Engineer: The target is a cysteine-rich CPCC domain-containing protein, or possibly one domain of it: MRDQRNQDQDVGTPEHRQATLPAEITDAAAGAEAVVFVCATCSVPLTGPLTRLPEVPEAPYYAWWDADEPGPSPATVPSGCYAVETEPYGGPLVVAQAPGPVMPRHGGHWNVEGKPLVSQGPRGNIVINPDDARGLELQHASPACCGATPDGGMNQLCACGTLVATLCSDCCLPYELHLSAEHVRAVRP

The starting minibinder is: PFEGLSLRRLHYNLDRLVKELKKSMTGEERAEADRIADEASISGTAEDLVAALDYLRDEYYYR

Predicted structure:
């Protein structure tokens, strides 16, 4: 577990100062200054300005069976915000030593042999409302119930062709977008 | 709507439904919800999980 820190206040002229990187957002600097996440490969903005929450919030309850229209759940993270998830998320999934959640905010999952599974995907992800993402494209539309699942790993492509994030948008699961800390950078707007 | 879901989704939805329902339940109702969910989770079959979800939806969510 990592201690939560105030966001780095790094304001200047010109506005090209390097912000604290997402994987290194442990600076004790004061303030709630917003950051923009950009693709680490091509520098295109992937979000607008976002403010850090101290932890990933509890996902809102959503009775998808009672909805008038099909669609994803309300997002775990409110619009305009981000949080850092310290635990692994998404694929690959491996056999766990004990039963438990396959990944944060999900339930248990098992392979065809009945053995419990756990994520060995990227950790330290920047978790955002998927509606705040810009310019990302689903890599592969797999036959799924009603949206993308994280089980196969990163599934969001930057326009430059780099995989940068894992989307969960299945209507029966939490609605989250996990930007990979290795494939995105935080910058000051 | 629960029939046909994977065990993963059934466990997830049962946990989430119980947590939400308990916000508006009496202590006696909370104990019943916990018992139903625990028994279905221990059984672990899709049939028992679906039955638990259907019961909780019909008796508490729609009340």
């Amino acid at each position: 577990m990592r201690d939560q820190r105030n966001q780095d206040q790094d304001v200047g002229t010109p506005e090209h100062r390097q912000a604290t990187l997402p994987a290194e957002i442990t600076d004790a600097a004061a303030g709630a200054e917003a950051v923009v996440f950009v693709c680490a490969t091509c520098s295109v903005p992937l979000t607008g300005p976002l403010t850090r929450l101290p932890e990933v919030p509890e996902a809102p309850y959503y009775a998808w069976w009672d909805a008038d229209e099909p669609g994803p759940s309300p997002a775990t993270v409110p619009s305009g915000c981000y949080a850092v998830e310290t635990e692994p998320y998404g694929g690959p999934l491996v056999v766990a030593q004990a039963p438990g959640p396959v990944m944060p905010r999900h339930g248990g999952h098992w392979n065809v042999e009945g053995k419990p599974l756990v994520s060995q995907g990227p950790r330290g992800n920047i978790v955002i409302n998927p509606d705040d993402a810009r310019g990302l494209e689903l890599q592969h539309a797999s036959p799924a119930c009603c949206g993308a699942t994280p089980d196969g790993g990163m599934n969001q492509l930057c326009a430059c062709g780099t995989l940068v994030a894992t989307l969960c948008s299945d209507c029966c699961l939490p609605y989250e977008l996990h930007l990979s800390a290795e494939h995105v950078r935080a910058v000051r707007p | 709507p629960f029939e046909g879901l994977s065990l993963r989704r059934l466990h997830y939805n049962l946990d989430r439904l119980v947590k939400e329902l308990k916000k508006s339940m009496t202590g006696e109702e909370r104990a019943e919800a916990d018992r139903i969910a625990d028994e279905a989770s221990i059984s672990g079959t899709a049939e028992d999980l679906v039955a638990a979800l259907d019961y909780l939806r019909d008796e508490y969510y729609y009340r």

Analyst: Every structure and outcome here is a computed prediction, and none reflects a measured affinity.

Engineer: The first mutant changes the binder's first helix: R to K at position 9, R to Q at 16, K to A at 19 and E to L at 20. R9 and K19 form salt bridges with target D170 and E58, R16 hydrogen-bonds to the target's A59 and P60 backbone, and E20 rests on target Y61. How does it fare?

Analyst: It scores below the starting sequence, which remains the parent. K9 keeps its salt bridge, and Q16 and L20 touch target Y61, but the backbone bonds from 16 and the salt bridge from 19 disappear. Those losses may matter, though no single mutation can be blamed.

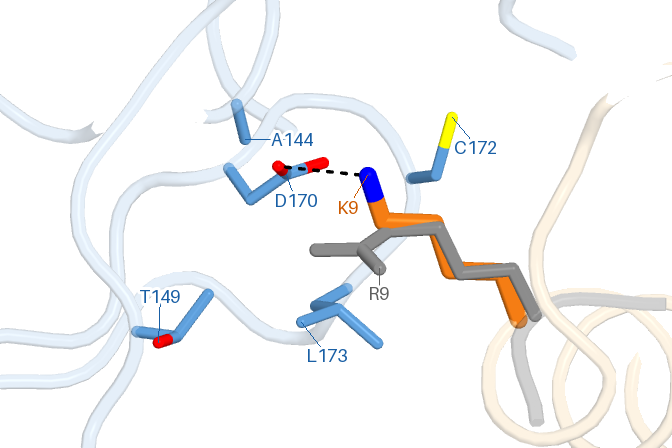
R to K at position 9 beside target D170, C172 and L173, with the old side chain gray, the new one orange and target residues blue. Only one of the repeated predictions is pictured each time, with dashes for its possible hydrogen bonds; some don't hold up in repeat predictions, and the text doesn't count them.

Engineer: What about R to I at position 8? That arginine hydrogen-bonds to target H106, lies against H109 and pairs with D151.

Analyst: That is a predicted gain, and it becomes the parent sequence. I8 sits against target V102, M103, H109 and D151, while binder H11 gains a hydrogen bond to the target's W110 backbone. This partly greasy patch seems to value nonpolar contact over a salt bridge.

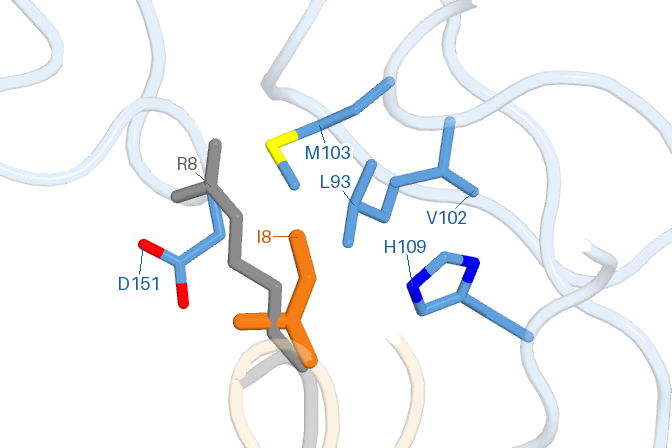
R to I at position 8 near target V102, M103, H109 and D151, with the old binder overlaid on the new pose.

Engineer: Binder L17 leans on target W65. What does L to M at position 17 do?

Analyst: It is predicted to be harmless, with no advantage, so leucine stays. Methionine meets the same tryptophan, probably as a comparable hydrophobic partner.

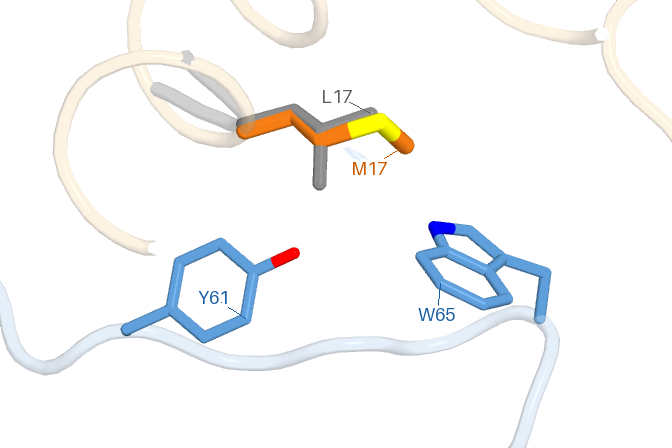
L to M at position 17, with target Y61 and W65.

Engineer: Take P to E at position 1, Y to I at 12, S to M at 41 and R to W at 57. P1 touches target W64 and W65; Y12 contacts M103, H106, L173 and P174; S41 meets W110; and R57 lies on W65.

Analyst: The mutant comes out far behind in the prediction and is dropped. It cannot be placed reliably on the target, so its contacts are unknown. Losing the broad tyrosine ring is one possible cause among these mutations.

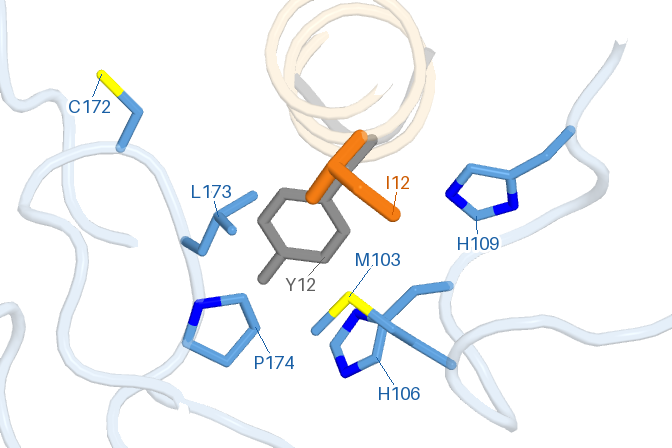
Y to I at position 12, with target M103, H106, L173 and P174.

Engineer: And R to Q at position 9? The arginine forms a salt bridge with target D170 and touches C172 and L173.

Analyst: This scores above the parent sequence and replaces it. Q9 hydrogen-bonds to D170 and still touches L173. Binder R16 gains a salt bridge to target E58, while binder D15 loses a backbone bond to target G107. A shorter, neutral hydrogen-bond donor may fit beside D170 more comfortably.

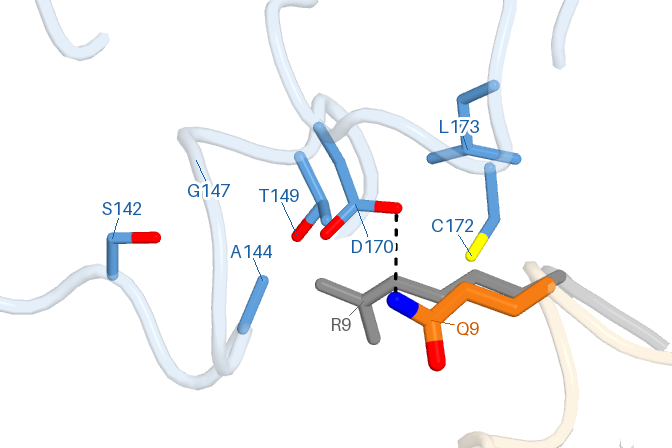
R to Q at position 9, near target D170, C172 and L173.

Engineer: Binder H11 contacts target H109 and W110 and bonds to the W110 backbone. What happens with H to F at position 11?

Analyst: The prediction hardly moves, and histidine stays. Phenylalanine keeps both neighbors without the hydrogen bond, suggesting that a ring is enough here.

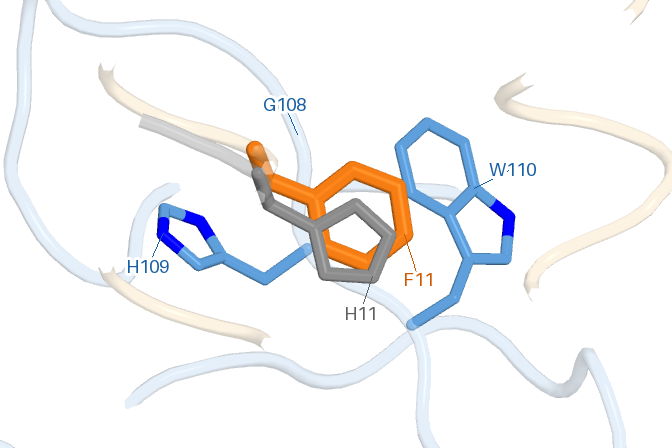
H to F at position 11, beside target H109 and W110.

Engineer: How about I to M at position 8, where isoleucine now touches target M103, H109, P150 and D151?

Analyst: It scores level with the parent sequence and is not kept. M8 retains P150 and D151 but trades M103 and H109 for L173, apparently an even exchange.

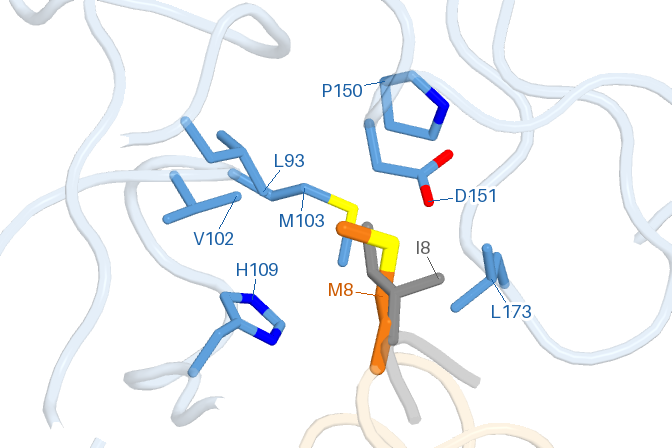
I to M at position 8, among target M103, H109, P150, D151 and L173.

Engineer: And I to K at position 8, replacing that same isoleucine?

Analyst: That is predicted to be harmful, so I8 remains. Lysine forms a salt bridge with target D151 and touches H109, but gives up M103 and P150. Binder Y12 also loses M103. As with the original arginine, charge pairing seems a poor substitute for hydrophobic packing.

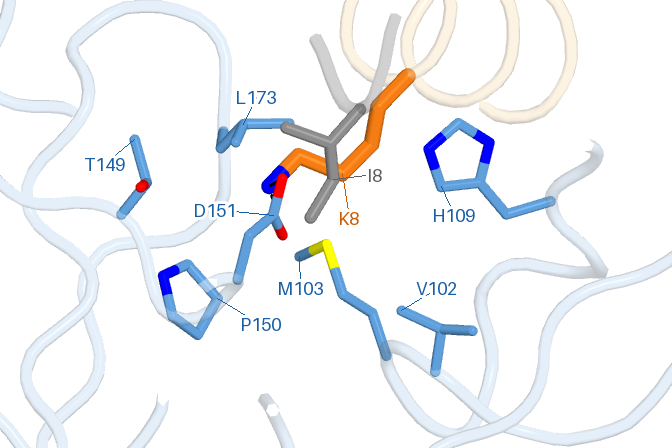
I to K at position 8, near target M103, H109, P150 and D151.

Engineer: Suppose I to M at position 8 and H to F at 11 come together with I to R at 42 and T to R at 45. I8 and H11 have the contacts we discussed, I42 only grazes target G114, and T45 has no lasting contact.

Analyst: The combination comes out ahead in the prediction, and all four mutations enter the parent sequence. M8 now spans target M103, H109, P150, D151 and L173, and F11 rests on H109 and W110. R42 only brushes the target, and R45 stays clear. M8 and F11 were each neutral alone, and the contacts do not settle where the gain comes from.

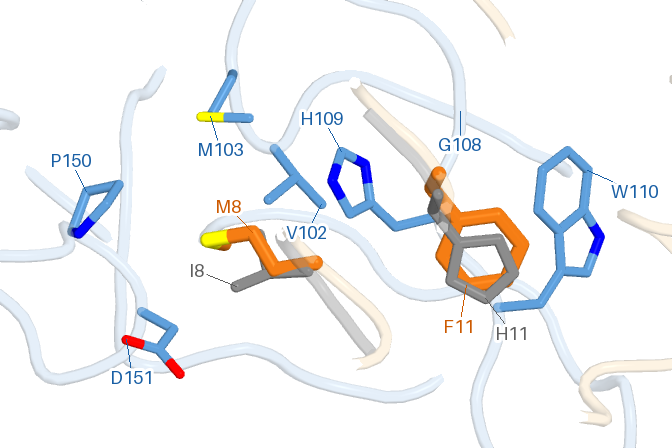
I to M at position 8 and H to F at 11, with target M103, H109, W110, P150 and D151.

Engineer: With methionine spanning that patch, what does M to L at position 8 do?

Analyst: There is no appreciable predicted change, and methionine stays. Leucine loses target M103 but holds the other contacts. Several aliphatic shapes seem acceptable here.

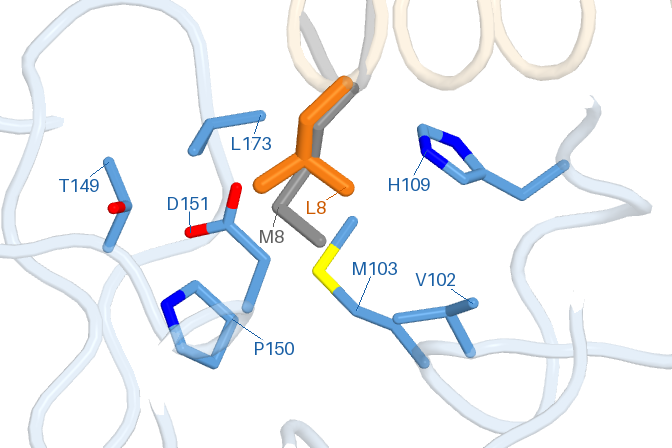
M to L at position 8, with target M103, H109, P150, D151 and L173.

Engineer: Consider L to M at position 5, D to E at 15, R to K at 16 and E to I at 20. L5 touches target W64, D15 meets H106 and G107, and E20 lies on target Y61. R16 pairs with E58, bonds to the A59 backbone and also touches that Y61.

Analyst: This is a large predicted loss, so the parent sequence stands. M5 keeps W64 and adds C172, E15 bonds to the G107 backbone, and I20 retains its contact. K16, however, leaves arginine's partners for target Y62. Lysine may be unable to reproduce the guanidinium group's network, though that mutation is not isolated.

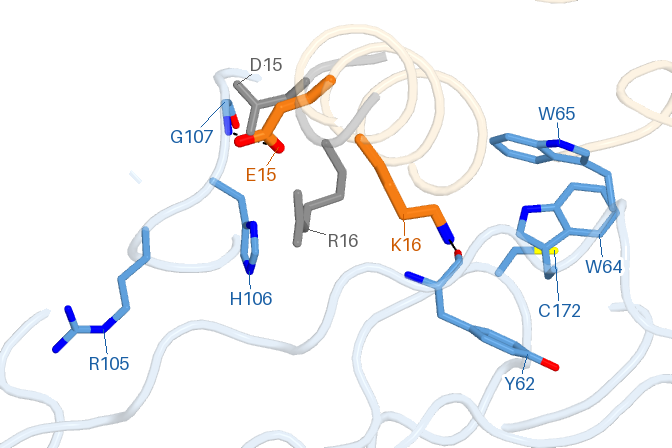
R to K at position 16 and D to E at 15, with target Y62, H106 and G107.

Engineer: What about L to A at position 5, in the binder's opening loop? Leucine's only steady partner is target W64.

Analyst: It scores far below the parent sequence and is discarded. Alanine makes no persistent target contact, and binder R16 loses its salt bridge to target E58. Leucine's bulk against W64 probably helps seat the binder more broadly.

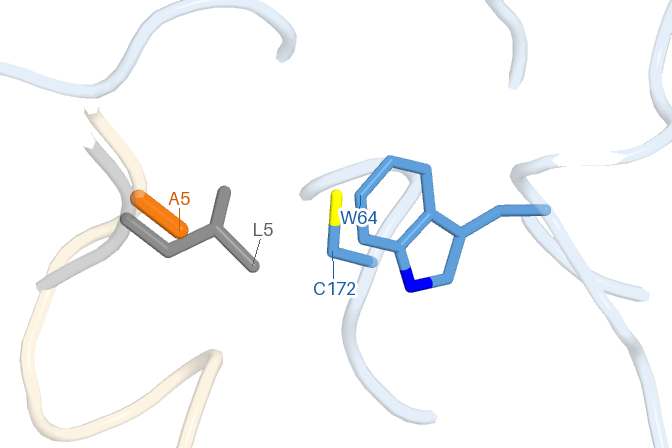
L to A at position 5, near target W64 and C172.

Engineer: Binder L17 now only skims target Y61 and W65. How does L to I at position 17 fare?

Analyst: The two are about even in the prediction, so leucine remains. Isoleucine settles against W65, yet like methionine brings no benefit, suggesting a tolerant position.

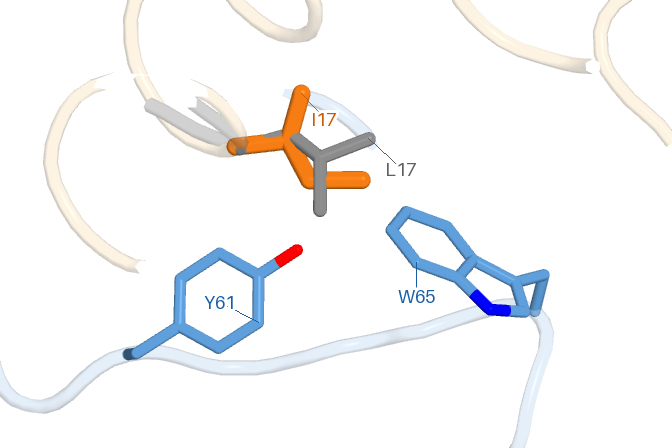
L to I at position 17, beside target Y61 and W65.

Engineer: Binder Y12 sits among target M103, H106, C172, L173 and P174. What comes of Y to W at position 12?

Analyst: The mutant comes out behind in the prediction, and tyrosine stays. Tryptophan reaches target A59 but loses C172, and binder D15 slips off target G107. The larger ring may disturb the fit of the helix.

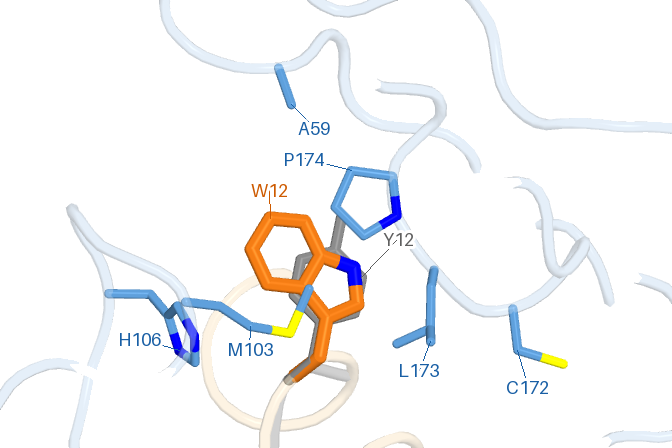
Y to W at position 12, among target A59, M103, H106, C172, L173 and P174.

Engineer: And R to E at position 42, in the binder's second helix? The arginine makes only glancing contact with target W110 and G114.

Analyst: Reversing the charge is predicted to be harmless but no help, so R42 stays. Glutamate rests against W110. Positive charge seems unnecessary at this edge.

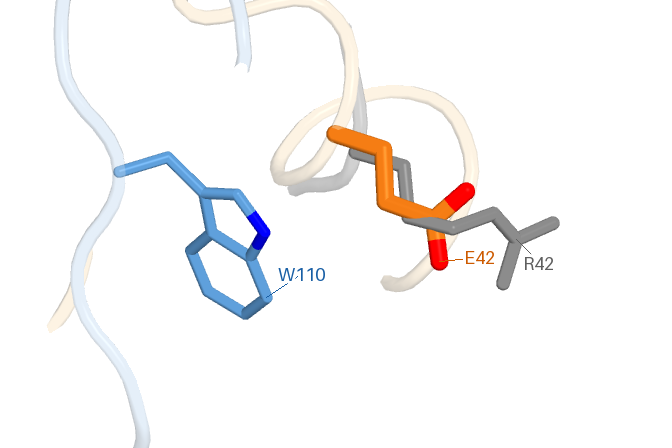
R to E at position 42, next to target W110.

Engineer: Take Q to R at position 9, Y to N at 12, N to S at 13 and L to F at 17. Q9 bonds to target D170, Y12 fills the site we just discussed, N13 bonds to W64 and the C172 backbone, and L17 skims target Y61 and W65.

Analyst: The predicted loss is large, and the parent sequence is retained. R9 restores the D170 salt bridge and F17 contacts both aromatics, but N12 loses H106 and C172, and S13 makes neither of asparagine's hydrogen bonds. Binder R16 also exchanges E58 and A59 for backbone bonds to P60 and C172. Shrinking the central side chains plausibly hurts, as may undoing Q9, but the effects cannot be separated.

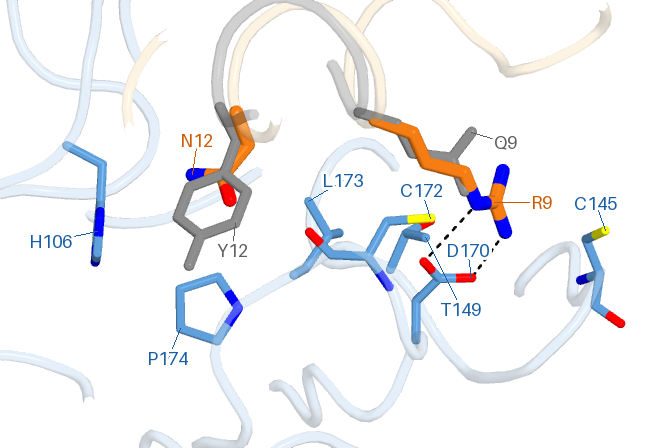
Y to N at position 12 and Q to R at 9, with target H106, D170, C172, L173 and P174.

Engineer: Which design is best overall?

Analyst: The one carrying M8, Q9, F11, R42 and R45, which scores far above the start and has a confidently predicted interface: PFEGLSLMQLFYNLDRLVKELKKSMTGEERAEADRIADEASRSGRAEDLVAALDYLRDEYYYR

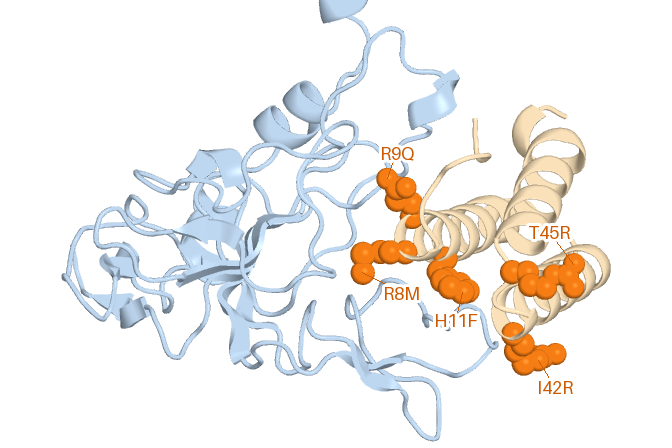
The final complex, with the target pale blue, the binder pale orange and side chains that differ from the start as orange spheres.

Engineer: So what does this target want from a binder?

Analyst: The predictions favor an interface carried by the binder's first helix and the loop before it. They prefer leucine's bulk at 5 against target W64, methionine, isoleucine or leucine at 8 near H109 and P150, and glutamine at 9 facing D170. At 12, tyrosine suits the site between H106 and L173, while either histidine or phenylalanine serves at 11.

Binder N13 and R16 look worth keeping for their polar contacts, though that evidence comes only from combined mutations. The binder's P1, F2, R57, Y61 and Y62 complete the modelled interface around the target's A63 to D66, and positions 17 and 42 appear tolerant.

The predictions argue against alanine at 5, tryptophan at 12 and positive charge at 8 or 9, even where that charge forms a salt bridge.